Researcher: The target is an ASCH domain-containing protein from Actinomycetes: MNRVSLIAEPLLDHTPGKDRPRPMTGPPPRVHELHLYRRYFGLVAAGRKTIEGRVKYPRLAGLVAGDVIRFRTKGTEETVDVRVARVGEYPSFEALLDGEGPENVNPTASRAQQLAQIREIHGPEKEALGVLAIGIELPVP

The starting design is a 67-residue minibinder: EKKLLEKLFERLEDEEIFDYFAKANGGISIKEVKKKFKSGDDAKDYLRNNDKARKAFIEYVQENYGV

In silico complex, binder last:
Amino acid sequence: MNRVSLIAEPLLDHTPGKDRPRPMTGPPPRVHELHLYRRYFGLVAAGRKTIEGRVKYPRLAGLVAGDVIRFRTKGTEETVDVRVARVGEYPSFEALLDGEGPENVNPTASRAQQLAQIREIHGPEKEALGVLAIGIELPVP
Amino acid sequence: EKKLLEKLFERLEDEEIFDYFAKANGGISIKEVKKKFKSGDDAKDYLRNNDKARKAFIEYVQENYGV
């Protein structure tokens, strides 16, 4: 295949982001309610923010492709539903931004701006749990 | 932590801060939280001046919000 001899340097054997297998059969998709900063609602609703990044907390262990996320914020009772297209795992948010494209996480901020904000909020200790890149797509009307 | 707190206040609506207090106090209603804090600024001042509450609030945001 195209990568046999081109990958002679087994750095970490780490491929940025590995998608969780999509269930071939099984129970109906679950609905997960998650918080979303209000500033992101318009970006999600317009299809501009297509990657949601999260620290890999245990309560996200059941999140798989085909599930629905209902994003909500308090104060406005706004929600937006998205379908999970895939779930990737990365060792850090920096790796997530490089693997997924920072414009797909937040099209209004540069990589440097996003990384600085992420490091201020989440810190290296929480990031060490690993991070999830959740590919999200709007449902077909 | 205080610099981080102010950045979180820029990102969050007052009602989201009240929701933290509601959950942190055994799931009381936001209406009850609003009886204790006259405004969002009062709730923010509490977090500015209470180290333990501030740390717990930051952890709540880390766990419940993404990037």

Where do they meet?

Modeller: The binder's first helix lies against target E120 and I121, and its second against the target's K74 loop. Its last helix and tail run past target H35 and Y37 toward F93 and I118. All structures and effects on binding here are a prediction model's estimates, not measurements. Each mutant is made from the best design so far, the incumbent, and only improvements carry forward.

Researcher: Binder E13, in a loop, forms a salt bridge with target R38. Is complex formation favoured or disfavoured by E13Y?

Modeller: Favoured, by prediction, so it is kept. Tyrosine rests against target R38 and G75, and binder R11 gains a backbone hydrogen bond with R38. This fit may outweigh the lost charge pair.

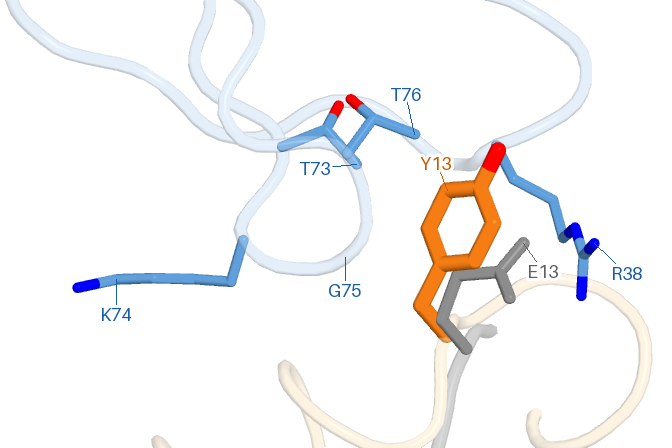
E13Y, with the old side chain gray, the new one orange, and target residues including R38 and G75 blue. Throughout, dashed lines are the polar contacts of just the one model drawn; only those that persist from model to model count as bonds in the text.

Researcher: Binder E15, in the second helix, touches target K74. Does E15I hurt or help?

Modeller: It hurts predicted binding greatly. Isoleucine meets target G75 instead, and binder E16 also loses target K74. An acid probably suits that lysine's surroundings better.

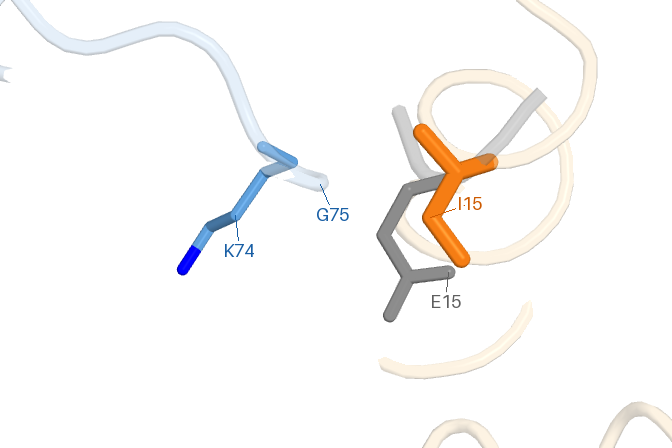
E15I beside target K74 and G75.

Researcher: Binder E10, in the first helix, only grazes target R38. Is E10D bad news?

Modeller: Neither good nor bad in the model, and the incumbent stays. Aspartate keeps the charge and remains just as peripheral.

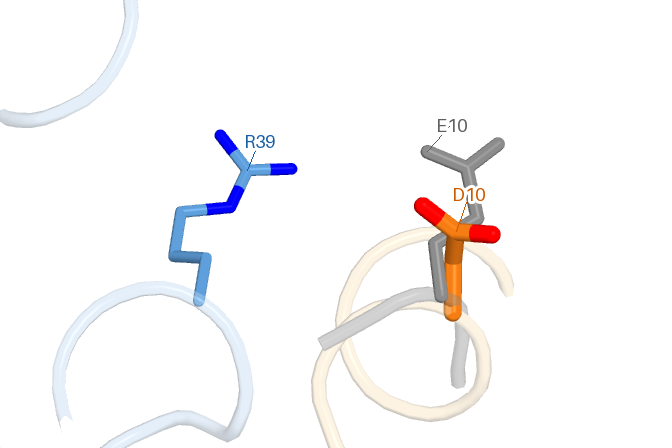
E10D with target R39.

Researcher: Binder E59, in the last helix, has no lasting target contact. Does E59Q give a stronger binder, a weaker one, or no change?

Modeller: Essentially no predicted change, so E59 stays. Glutamine finds no steady partner either.

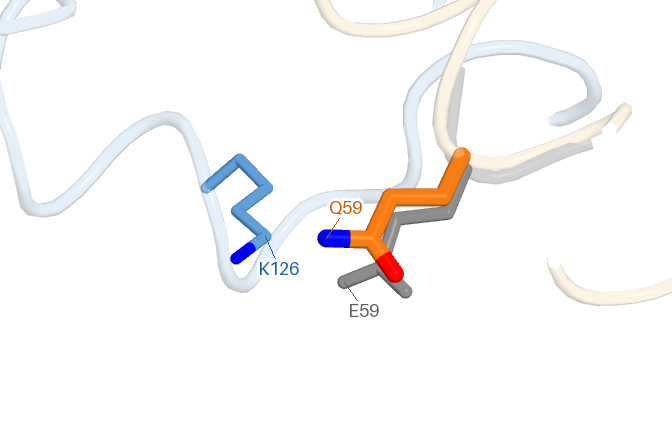
E59Q with target K126.

Researcher: Binder G66, in the tail, brushes target residues including H35, Y37 and R54. Does G66W favour the complex?

Modeller: It is predicted to disfavour it heavily. The mutant cannot be placed reliably, perhaps because the tail has no room for a large ring here.

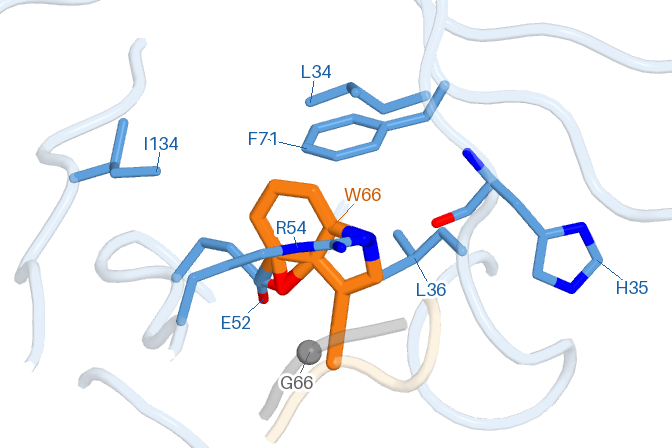
G66W with target H35, E52 and R54.

Researcher: Binder D19, in the second helix, makes a salt bridge with target K74. Say whether D19E hurts or helps.

Modeller: It helps in the prediction and joins the incumbent. Glutamate hydrogen-bonds to target H35 and touches G75, while binder E16 bonds to the target's K74 backbone. The extra reach plausibly brings H35 within range.

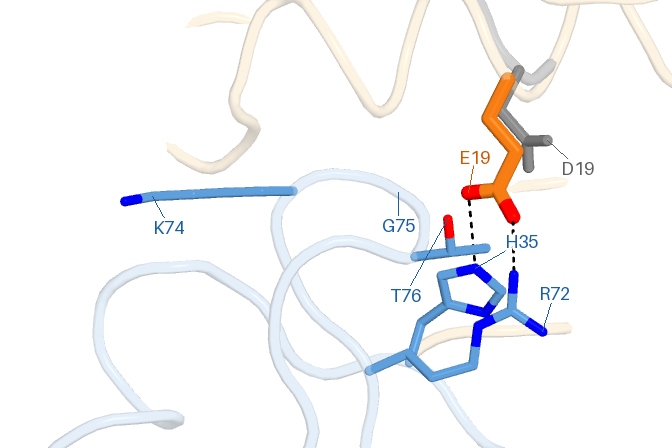
D19E near target H35, K74 and G75.

Researcher: Binder E16, in that helix, also leans on target K74. Is E16D bad news for binding?

Modeller: No, the predicted news is good, and it is kept. Aspartate hydrogen-bonds to the backbone of target K74 and G75, and binder R11 gains a salt bridge with target E120. The shorter acid seems to fit the loop more closely.

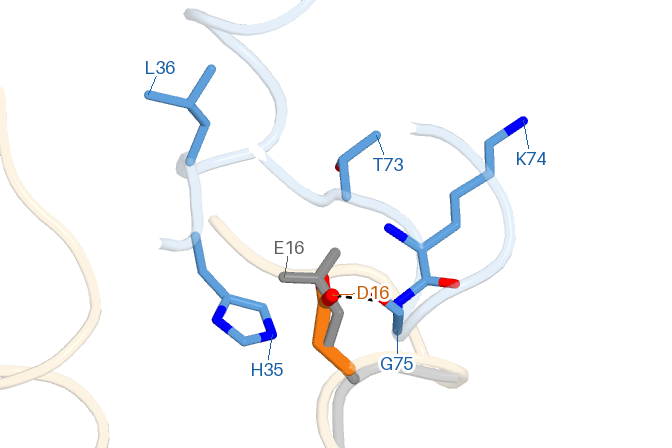
E16D beside target K74 and G75.

Researcher: The binder's terminal V67 nestles among target Y40, F93 and I118, its backbone bonded to target K49 and G53. Sort V67I: stronger, weaker or unchanged?

Modeller: Much weaker, as modelled. Isoleucine keeps those bonds but trades target Y40 for V105, and binder D16 loses its loop hydrogen bonds. Added bulk may shift how the binder sits.

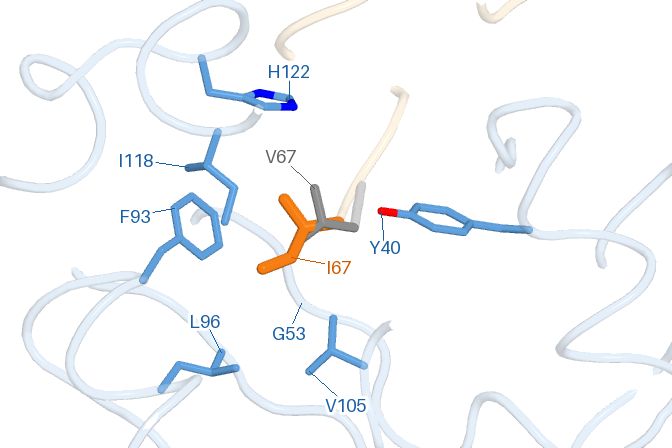
V67I among target Y40, F93, V105 and I118.

Researcher: Binder G66 lightly contacts target Y40, E52 and their neighbours. Is the complex favoured by G66Y?

Modeller: Strongly disfavoured, by prediction, with no trustworthy placement. As with tryptophan, crowding or the loss of glycine's backbone freedom could be responsible.

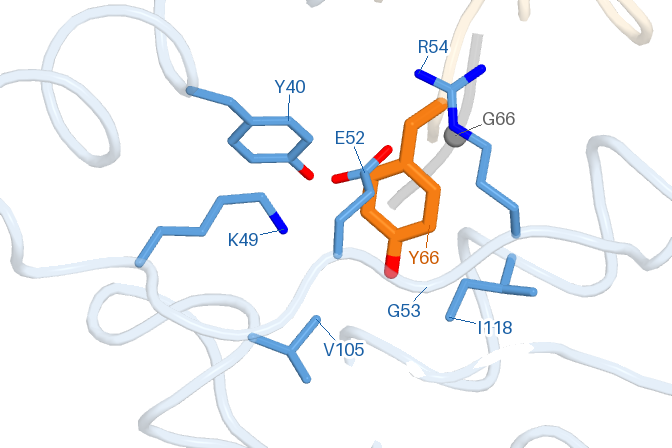
G66Y with target Y40, E52 and R54.

Researcher: Binder Y13 now lies against target R38 and K74. Does Y13S help or hurt?

Modeller: It hurts computed binding badly. Serine scarcely reaches the target, and binder R11 loses its bonds to target R38 and E120. A hydroxyl without the ring appears insufficient.

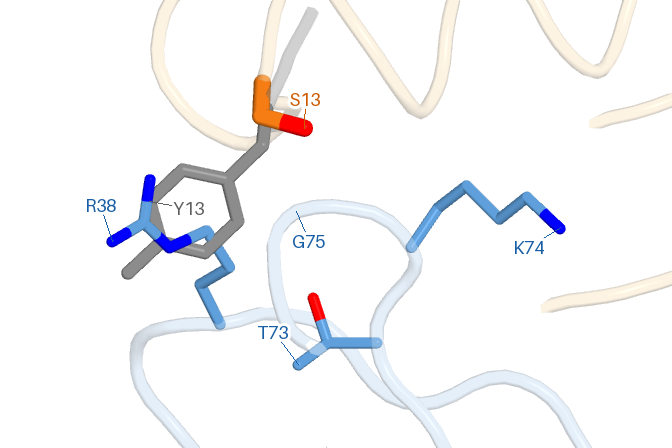
Y13S near target R38 and K74.

Researcher: Binder L4, in the first helix, rests on target I121. Is L4R bad news?

Modeller: Yes, predicted binding falls. Arginine adds hydrogen bonds to the backbone of target E120 and I121, but binder D16 loses its own to the K74 loop. That distant loss may outweigh the local gain.

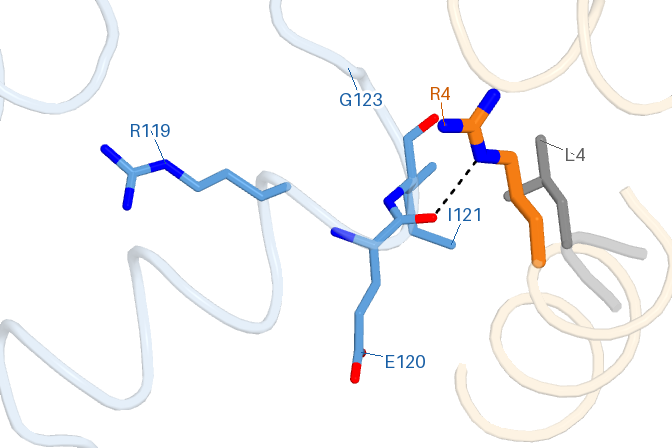
L4R beside target E120 and I121.

Researcher: Binder Y65, in the tail, covers target H35, L36 and Y37. Is Y65K stronger, weaker or the same?

Modeller: Far weaker in the model. Lysine touches the same residues and even bonds to the target's L36 backbone, but a flexible, charged chain probably replaces a broad ring poorly.

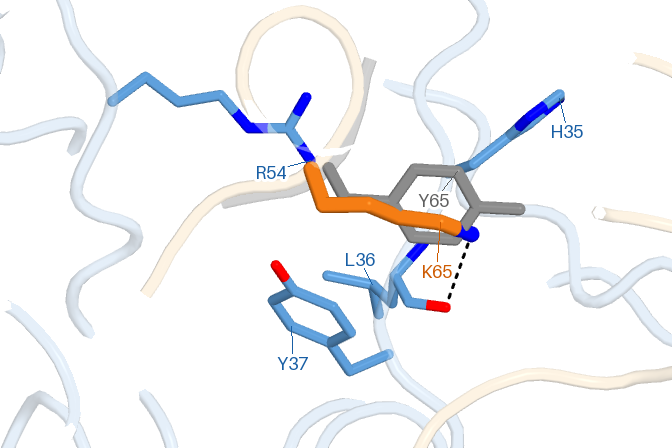
Y65K against target H35, L36 and Y37.

Researcher: Back to binder V67, in the target's Y40, F93 and I118 pocket. Does V67F favour or disfavour the complex?

Modeller: It is expected to disfavour it. Phenylalanine reaches target Y37, I121 and H122 but loses Y40, as isoleucine does. The pocket seems to prefer valine's size.

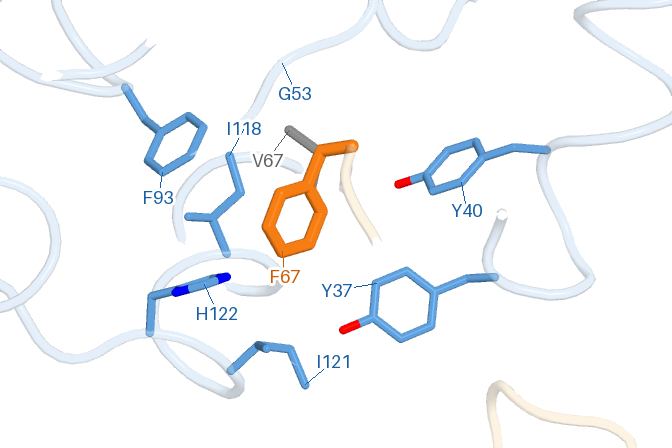
V67F among target Y37, Y40, F93 and H122.

Researcher: Binder N64, ending the last helix, hydrogen-bonds to target R59 and, through its backbone, to target H35 and R54. Say whether N64Q helps or hurts.

Modeller: It hurts severely, by prediction. Glutamine still touches H35 but keeps only the R54 bond, suggesting that the longer amide upsets a precise arrangement.

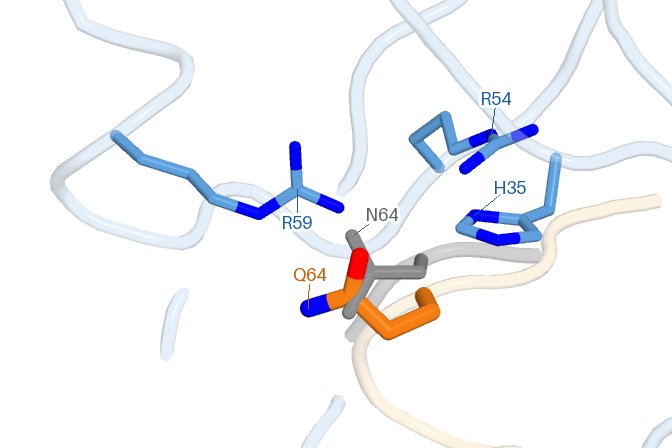
N64Q with target H35, R54 and R59.

Researcher: Binder Y13 spans target R38 and K74. Is Y13D bad news?

Modeller: Yes, very bad for modelled binding. Aspartate forms a salt bridge with R38, but the ring's packing and binder R11's backbone bond disappear. With glutamate and serine also inferior, packing seems to matter more than charge here.

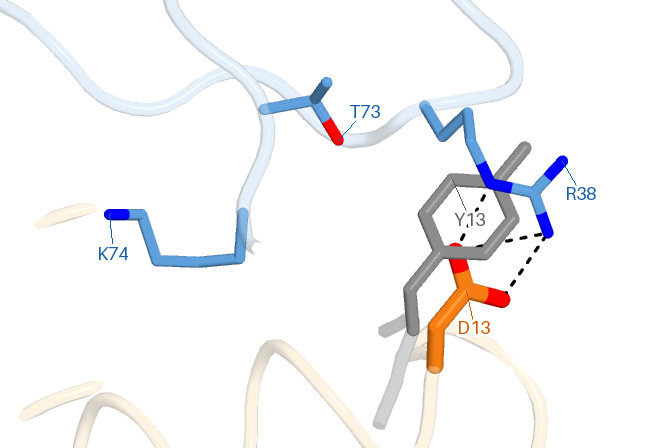
Y13D near target R38 and K74.

Researcher: Binder D16 holds the backbone of target K74 and G75. Where does D16W belong: stronger, weaker or unchanged?

Modeller: Much weaker, as computed. Tryptophan contacts target L36, F41, T73 and K74, but the loop hydrogen bonds go, and binder E19 loses target H35. Extra surface apparently cannot replace those polar contacts.

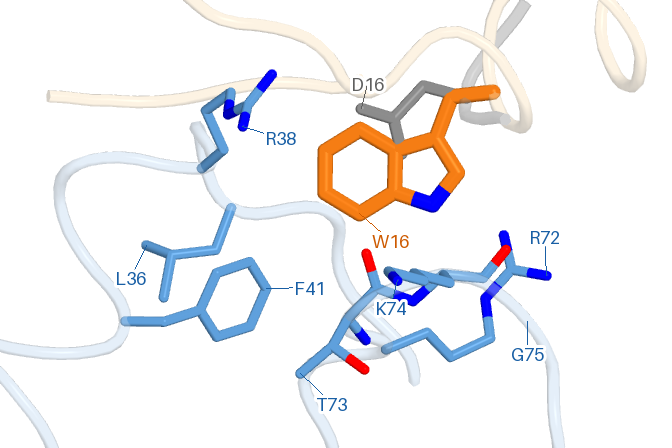
D16W among target L36, F41, T73 and K74.

Researcher: Binder E19 bonds to target H35 and touches G75 and T76. Is complex formation favoured by E19F?

Modeller: Greatly disfavoured, by prediction. No dependable arrangement emerges, so the cause is uncertain, though a phenyl ring cannot supply glutamate's hydrogen bond.

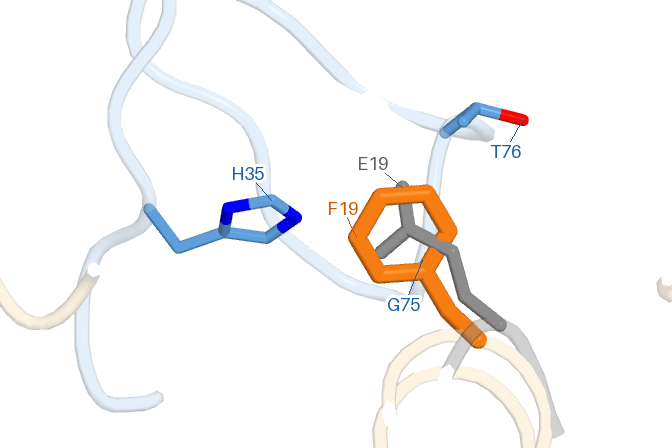
E19F laid onto the incumbent's pose, with target H35, G75 and T76.

Researcher: Binder K7, in the first helix, lies against target E120. Does K7A hurt or help?

Modeller: It helps predicted binding and is kept. Alanine hardly meets the target, while binder R11 gains a hydrogen bond to the target's Q117 backbone. Removing a nearby positive charge may let R11 settle.

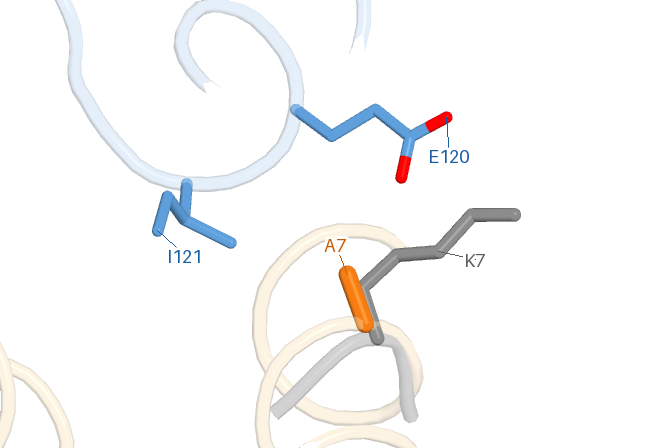
K7A beside target E120 and I121.

Researcher: Binder D16 still bonds to the backbone of target K74 and G75. Is the reversal, D16E, bad news?

Modeller: Yes, binding is predicted to weaken. Glutamate touches K74 but loses the hydrogen bonds, again suggesting that the shorter acid fits better.

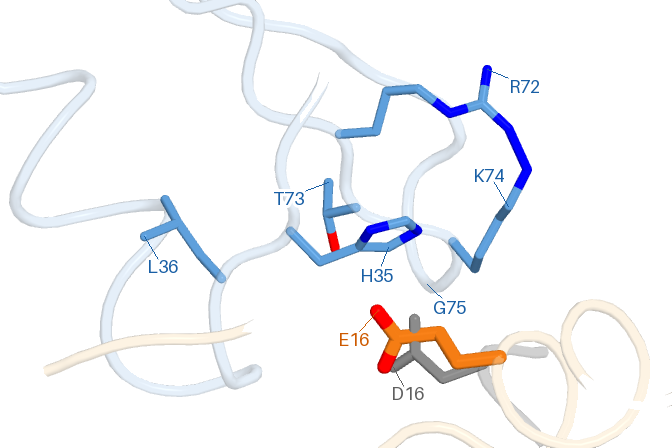
D16E beside target K74 and G75.

Researcher: Which design is best overall?

Modeller: The one carrying K7A, E13Y, E16D and D19E, predicted to bind far better than the start, with a confidently modelled interface: EKKLLEALFERLYDEDIFEYFAKANGGISIKEVKKKFKSGDDAKDYLRNNDKARKAFIEYVQENYGV

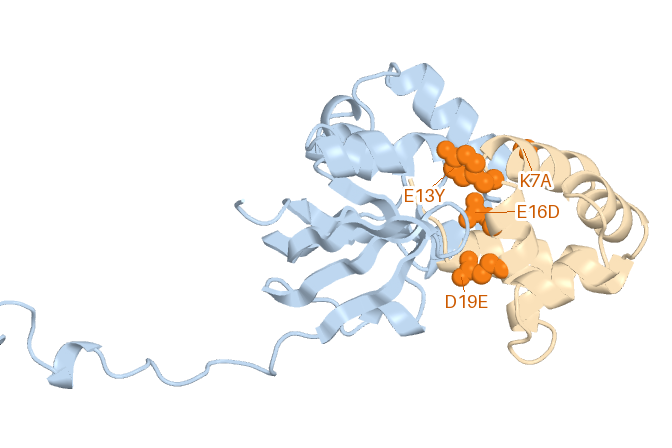
The final complex, with the target pale blue, the binder pale orange and the changed side chains as orange spheres.

Researcher: What does this target want from a binder?

Modeller: The predictions favour acids of particular lengths: binder D16 for the target's K74 and G75 backbone, and binder E19 for target H35. They favour tyrosine rings at binder 13, against target R38 and K74, and at 65, over target H35 to Y37. Around that second ring they prefer the binder's short amide N64, tiny G66 and compact V67, which sits in the target's hydrophobic pocket. Binder L4 and E15 are worth retaining, and alanine suits position 7, beside an R11 that reaches target R38, Q117 and E120.

Conservative changes at binder 10 and 59 make little predicted difference. The things to avoid are more bulk at 66 or 67, hydrophobic replacements for the acids at 15, 16 or 19, and giving up either tyrosine for a new polar contact.